# Fitting a nanobody around a target cysteine

A cysteine, flanked by a phenylalanine and ringed by charged side chains, marks the site on our target, a bacterial cysteine methyltransferase. However plausible they look, all the structures and binding effects here are computed, and none is measured.

Target: MTSFFERVYEIVKEIPRGSVASYGQIAFMTGAPHCARHVGWAMRRAPEELPCHRVIMADGSFARGVDGERFRSLLSAEGVTFLPDGRVDMRKNRWRGR

Starting nanobody: QVQLVETGGGLVQPGGSLRLSCTASGFTFSKYNMNWVRQAPGKGLEWLSGISWFRGTASYADSVKGRFTISRDNAKNTLYLQMNSLQPDDTAVYFCARSSLHFAPGDLDGMAYWGQGTQVTVSS

Folding the sequences together gives this model.
Amino acid sequence: MTSFFERVYEIVKEIPRGSVASYGQIAFMTGAPHCARHVGWAMRRAPEELPCHRVIMADGSFARGVDGERFRSLLSAEGVTFLPDGRVDMRKNRWRGR
Amino acid sequence: QVQLVETGGGLVQPGGSLRLSCTASGFTFSKYNMNWVRQAPGKGLEWLSGISWFRGTASYADSVKGRFTISRDNAKNTLYLQMNSLQPDDTAVYFCARSSLHFAPGDLDGMAYWGQGTQVTVSS
Repeated sequence: MTSFFERVYEIVKEIPRGSVASYGQIAFMTGAPHCARHVGWAMRRAPEELPCHRVIMADGSFARGVDGERFRSLLSAEGVTFLPDGRVDMRKNRWRGR
Repeated sequence: QVQLVETGGGLVQPGGSLRLSCTASGFTFSKYNMNWVRQAPGKGLEWLSGISWFRGTASYADSVKGRFTISRDNAKNTLYLQMNSLQPDDTAVYFCARSSLHFAPGDLDGMAYWGQGTQVTVSS
């Protein structure tokens, strides 16, 4: 039986270079659409090799406690664009799913 | 194996200074945010200071700001804490802790690897 955290990590692995997903989007994809907060908990325990920098808030900001300098650097190198206020441009860069 | 080894603790008089070192091995030191955390007798963990991997930006808890200085030497895989104006309330075990790769310094929940700690005792 695959745990909720394992389902989250399998989805996170699939986020393409240059795309981002929100916590709510990942919760929906796990089959637990109201569990965005629990996705956040899973991400805090995520294996370091996962592309955690591609998982962000729905408004394009970074969650509290993450290394925003590292996330911004990695996303910029992947071609992700940012709004003038520093948030990720979610309209252009949000992962559309499979 | 990730290892963090603190040295430099000891007994010091109030108003004195100590410099702590933390030698890292088993990982690419320069890629990680690093922290100093302490635990006084009978108390919980208190984060003191962190230093970023990217530009070496230092941050401090209010309790130590102005008295303690964090620094790192990536060529030597070593983290430092210079502690000045020590008070009896600074008596604690001092730990070096590595932030998980995606965490900013200062988030205790994001620190998976810790040293054994070094005792600092400030005599009254």

Numbering runs sequentially along each chain, without an antibody scheme. Each step swaps nanobody residues in the reference, the best design so far, and is judged against it.

## CDR2 and CDR3, around target C52 and D67

Q: In CDR2, W53 hydrogen-bonds to the target's D67 and leans on its R70. In CDR3, H102 nestles against target E48, C52 and F71. What do W53R and H102K do?

A: Predicted affinity falls sharply, and no reliable binding pose emerges. Positive charges may be unwelcome near target R70, but neither swap is tested alone.

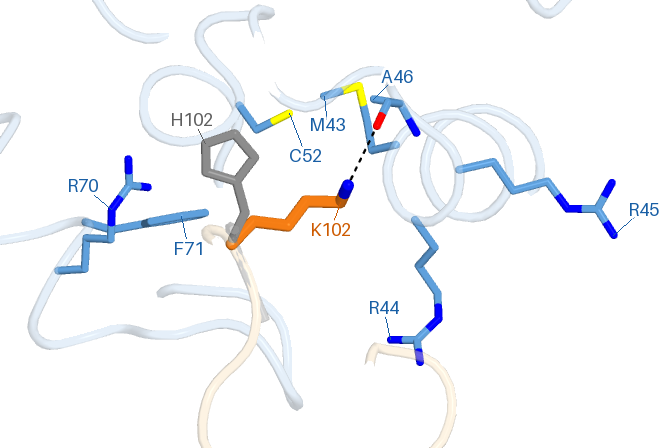
H102K near target C52, R70 and F71, with the old side chain gray, the new one orange and target residues blue. The close-ups each come from a single predicted structure, whose polar contacts are dashed; the description keeps to bonds found in a majority of the models.

Q: D109 forms a salt bridge with target R44. What if D109G accompanies W53L, which replaces the ring beside target D67?

A: The pair is expected to hurt badly. The nanobody cannot be placed with confidence, perhaps because two polar contacts are removed at once.

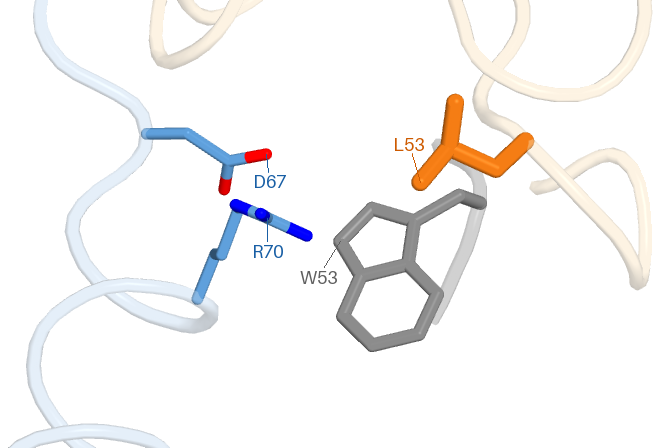
W53L beside target D67 and R70.

Q: H102 also hydrogen-bonds to the backbone of target E48. How does H102I fare?

A: Predicted affinity is about unchanged, and the reference stays. Isoleucine loses that bond but still touches target C52 and pairs backbones with target D67, suggesting that a nonpolar side chain suffices.

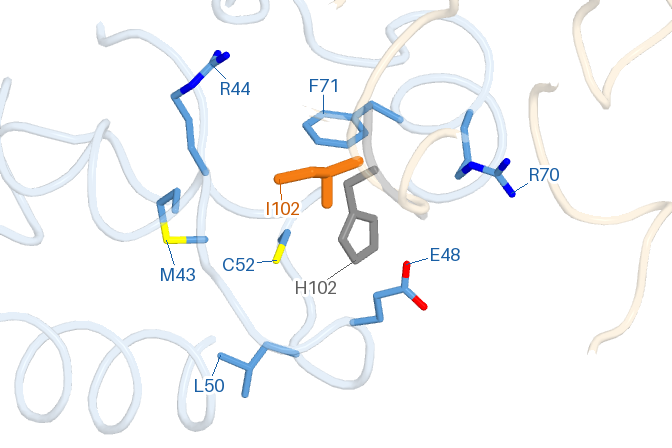
H102I among target E48, C52 and F71.

Q: A104 shares a backbone hydrogen bond with target G65. What about A104N together with D109T, at the salt bridge to target R44?

A: This is predicted to destabilize the complex. N104 adds a bond to the backbone of target V66, while T109 makes no lasting contact. The lost bridge may outweigh the gain.

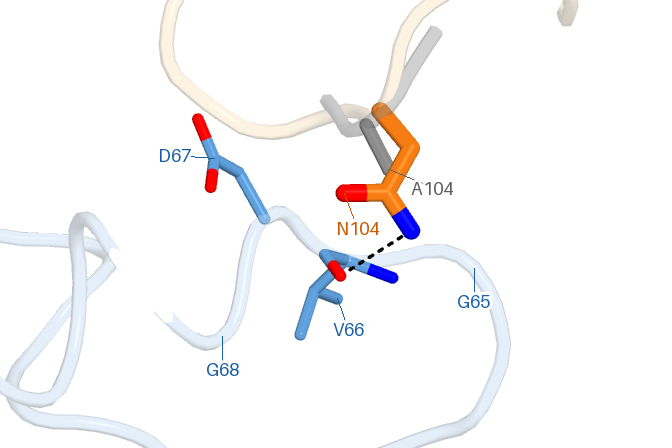
A104N along target G65, V66 and D67.

Q: Suppose W53Q alone replaces the ring that meets target D67 and R70. What follows?

A: Predicted affinity falls. Glutamine misses target D67 and only grazes target R70, which also loses its bond to the backbone of nanobody K31. The broad ring probably braces this corner.

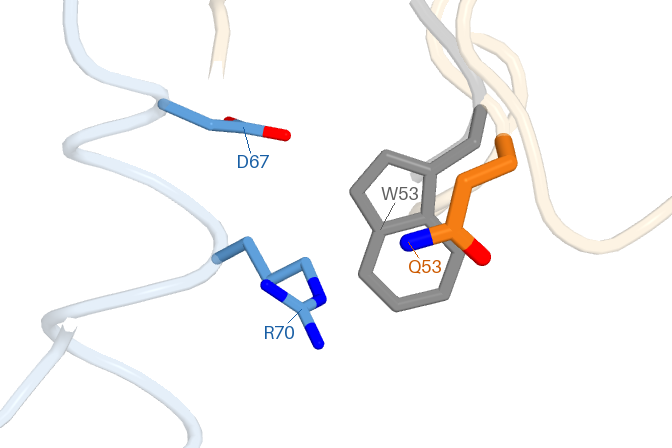
W53Q beside target D67 and R70.

## CDR1 and the target's acidic residues

Q: Y32 hydrogen-bonds to target E48, and N33 to target D67. What comes of Y32H with N33Y?

A: They are expected to hurt greatly, leaving no dependable pose. Histidine may fall short of its partner, or tyrosine may crowd position 33.

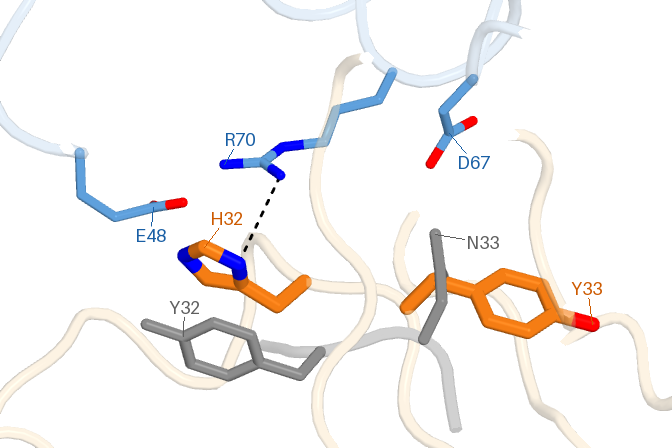
Y32H and N33Y near target E48, D67 and R70.

Q: F54 rests on target E69, and A104 bonds to target G65. How do F54D and A104D compare?

A: Predicted affinity falls steeply. No trustworthy pose remains to inspect, but repulsion from target E69 and D67 is plausible.

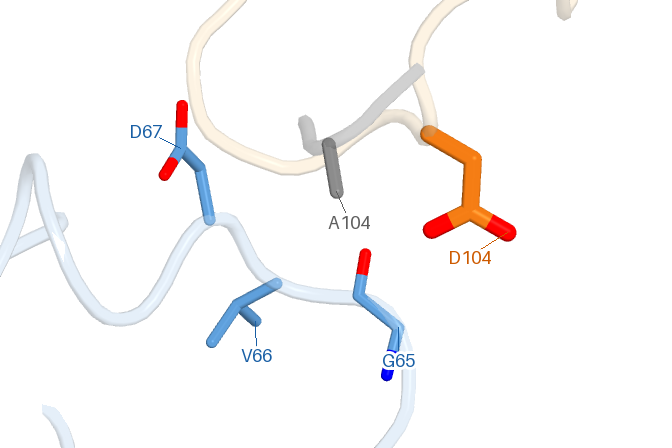
A104D along target G65, V66 and D67.

Q: Return to the CDR1 partners of target E48 and D67. What happens with Y32D and N33K?

A: The pair is predicted to destabilize the complex severely, and its geometry is uncertain. An aspartate facing target E48, or a long lysine at 33, could be responsible.

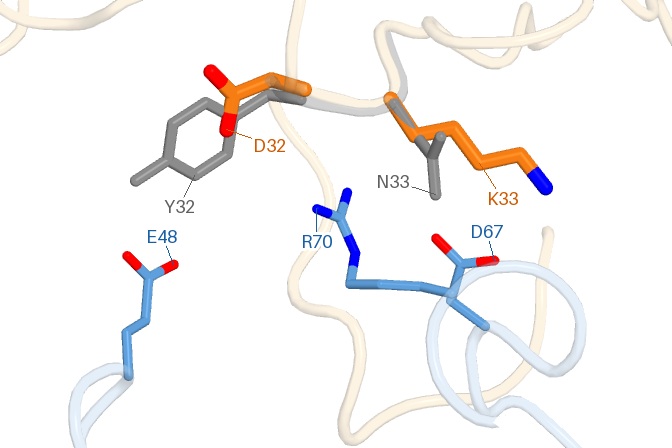
Y32D and N33K laid onto the earlier design's pose, near target E48, D67 and R70.

Q: And Y32N with A104Y, changing the partners of target E48 and G65?

A: Predicted affinity falls a long way, with no convincing pose. Lost reach at 32 or excess bulk at 104 might explain it.

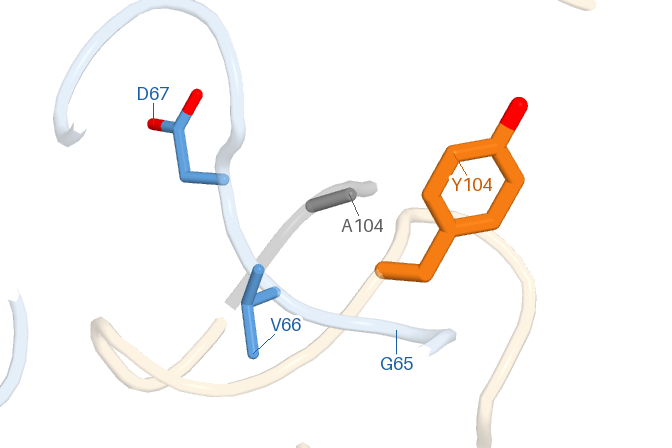
A104Y laid onto the earlier design's pose, beside target G65, V66 and D67.

## CDR3, between target R44 and R70

Q: L101 lies against target E48, and its backbone bonds to target E48 and R70. What does L101Y do?

A: It is expected to help, and becomes the reference. Tyrosine keeps those contacts while packing against target R70 and adding a hydrogen bond to it. A ring with a polar tip likely suits arginine's flat, charged end.

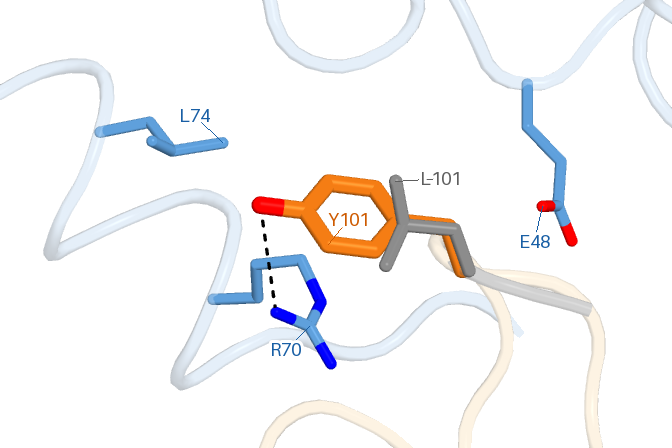
L101Y among target E48, R70 and L74.

Q: Y101 now touches target E48 and R70, while P105 has no regular partner. What of Y101L with P105V?

A: Predicted affinity falls. Leucine touches both target residues but lacks tyrosine's extra hydrogen bond, and valine finds no partner. Undoing the previous swap probably explains the loss.

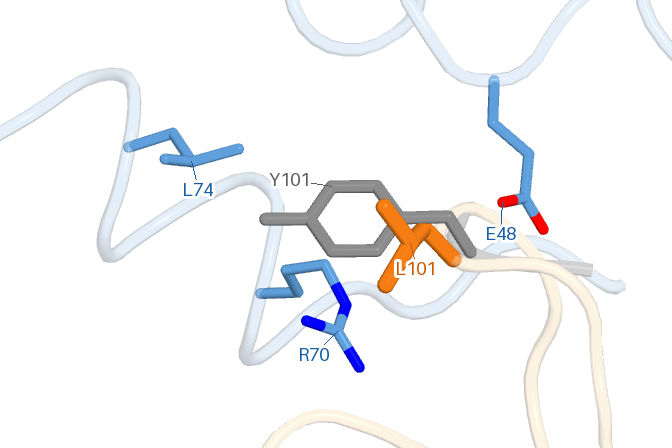
Y101L among target E48, R70 and L74.

Q: S100 just brushes target E48, and A104 bonds to target G65. Where do S100R and A104N take us?

A: Predicted affinity rises, and both enter the reference. R100 lies along target R44 and bonds to its backbone. N104 bonds to the backbone of target V66, which nanobody F103 now touches, although Y101 loses its side-chain bond to target R70. Either new backbone contact could contribute.

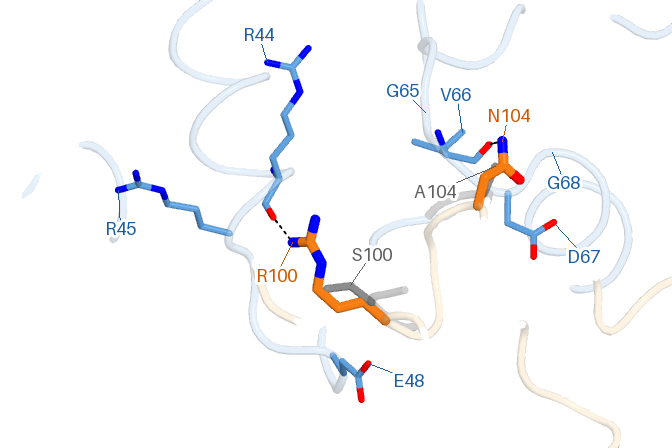
S100R and A104N with target R44, E48, G65 and V66.

Q: H102 sits against target C52 and F71, and N104 holds target G65 and V66. What do you expect from H102N with N104Y?

A: They are predicted to destabilize the complex greatly, and no clear pose results. Asparagine may be too small and polar for the pocket, or tyrosine too large beside the loop.

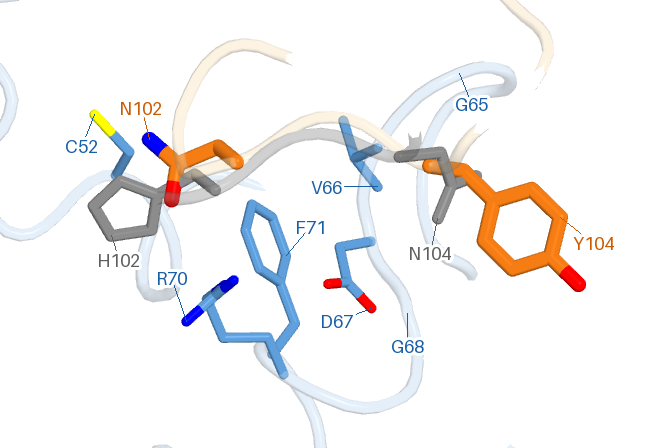
H102N and N104Y near target C52, G65, V66 and F71.

## Target D67, the cysteine pocket and its rim

Q: N33 bonds to target D67, while S99 skims target E48. How do N33H and S99G fare?

A: They are expected to hurt. Histidine keeps the bond and glycine has no steady partner, so the contacts explain little. Glycine might loosen CDR3.

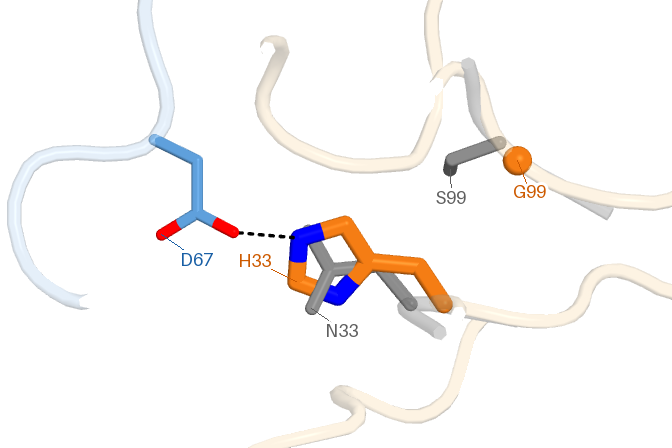
N33H and S99G with target D67.

Q: N33 and W53 both bond to target D67. What if we make N33K and W53Y?

A: Predicted affinity falls sharply. Yet lysine forms a salt bridge with target D67, tyrosine preserves tryptophan's contacts, and nanobody R100 gains contacts with target R45 and A46. These contacts do not account for the loss.

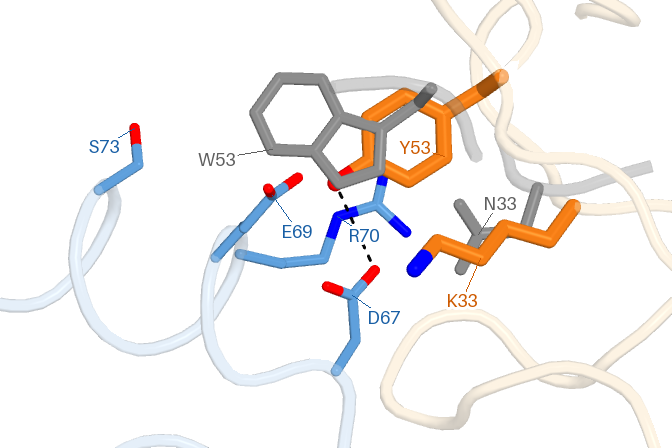
N33K and W53Y near target D67, E69 and R70.

Q: S99 hardly meets target E48, and H102 presses on target C52 and F71. What about S99A with H102F?

A: The pair is predicted to stabilize the complex and joins the reference. F102 keeps histidine's contacts and adds target H53 and R70, while nanobody W53 reaches target S73. A99 has no lasting contact. Fuller packing of the pocket is the likely reason, though alanine's share cannot be separated.

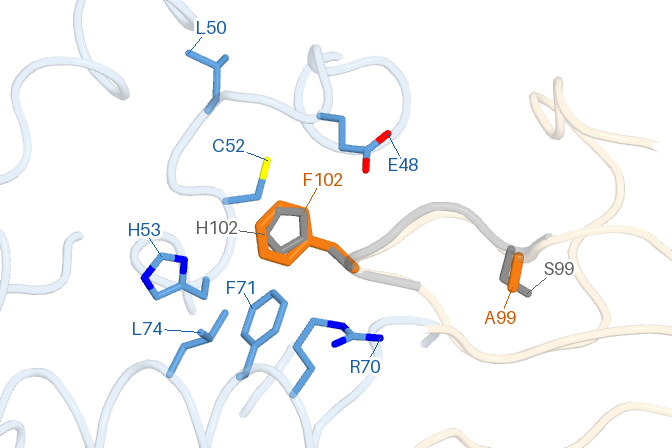
H102F and S99A with target C52, H53, R70 and F71.

Q: N33Q lengthens the amide side chain bonded to target D67 by one carbon. What is the effect?

A: It is expected to hurt a great deal. The bond survives and nanobody Y101 regains its bond to target R70, but nanobody F103 leaves target V66. The extra length may shift neighboring loops.

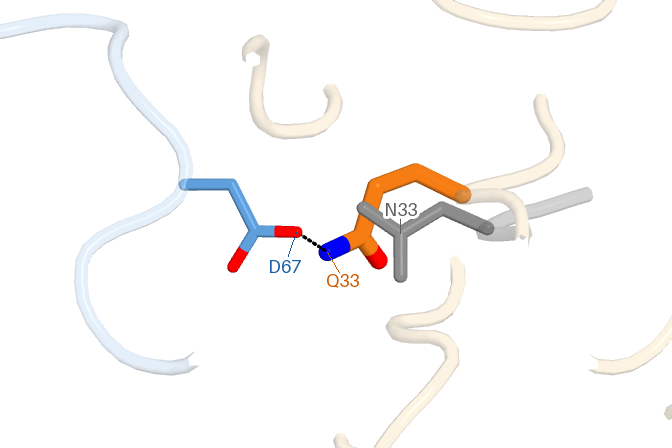
N33Q beside target D67.

Q: R100 bonds to the backbone of target R44, bringing two positive charges close. What does R100S do?

A: Predicted affinity falls steeply. Serine merely grazes target E48, nanobody W53 loses target S73, and nanobody F102 loses target R70. Arginine's hold on the backbone apparently outweighs any repulsion and steadies the wider interface.

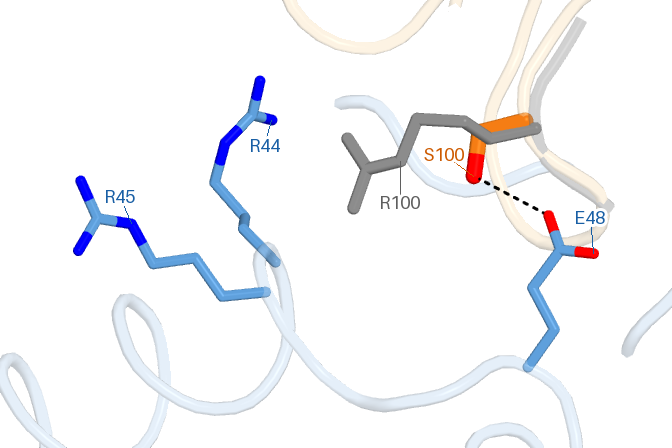
R100S near target R44, R45 and E48.

## The whole interface

The best design carries S99A, S100R, L101Y, H102F and A104N. Its modelled interface is confident, and its predicted affinity is far above that of the start.

Final nanobody: QVQLVETGGGLVQPGGSLRLSCTASGFTFSKYNMNWVRQAPGKGLEWLSGISWFRGTASYADSVKGRFTISRDNAKNTLYLQMNSLQPDDTAVYFCARARYFFNPGDLDGMAYWGQGTQVTVSS

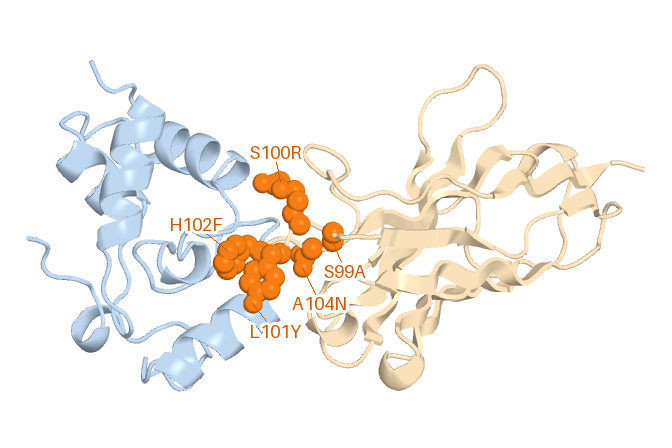
The final complex, with the target pale blue, the binder pale orange and side chains changed from the start as orange spheres.

The predictions favor a binder whose CDR3 carries the interface: arginine at 100 to reach the backbone of target R44, tyrosine at 101 between target E48 and R70, and a nonpolar side chain at 102 against target C52. Phenylalanine does best there, tested only alongside A99. Binder F103 covers target R44 and V66, binder D107 forms a salt bridge with target R44, and a compact residue such as asparagine at 104 follows the target's loop backbone. Around target D67, the predictions favor keeping the short asparagine at 33 and the broad tryptophan at 53.

They disfavor longer side chains at 33, glutamine at 53 and serine at 100. Paired swaps also caution, less decisively, against replacing Y32 or D109, placing acids near the target's acids, and putting lysine or asparagine at 102 or tyrosine at 104.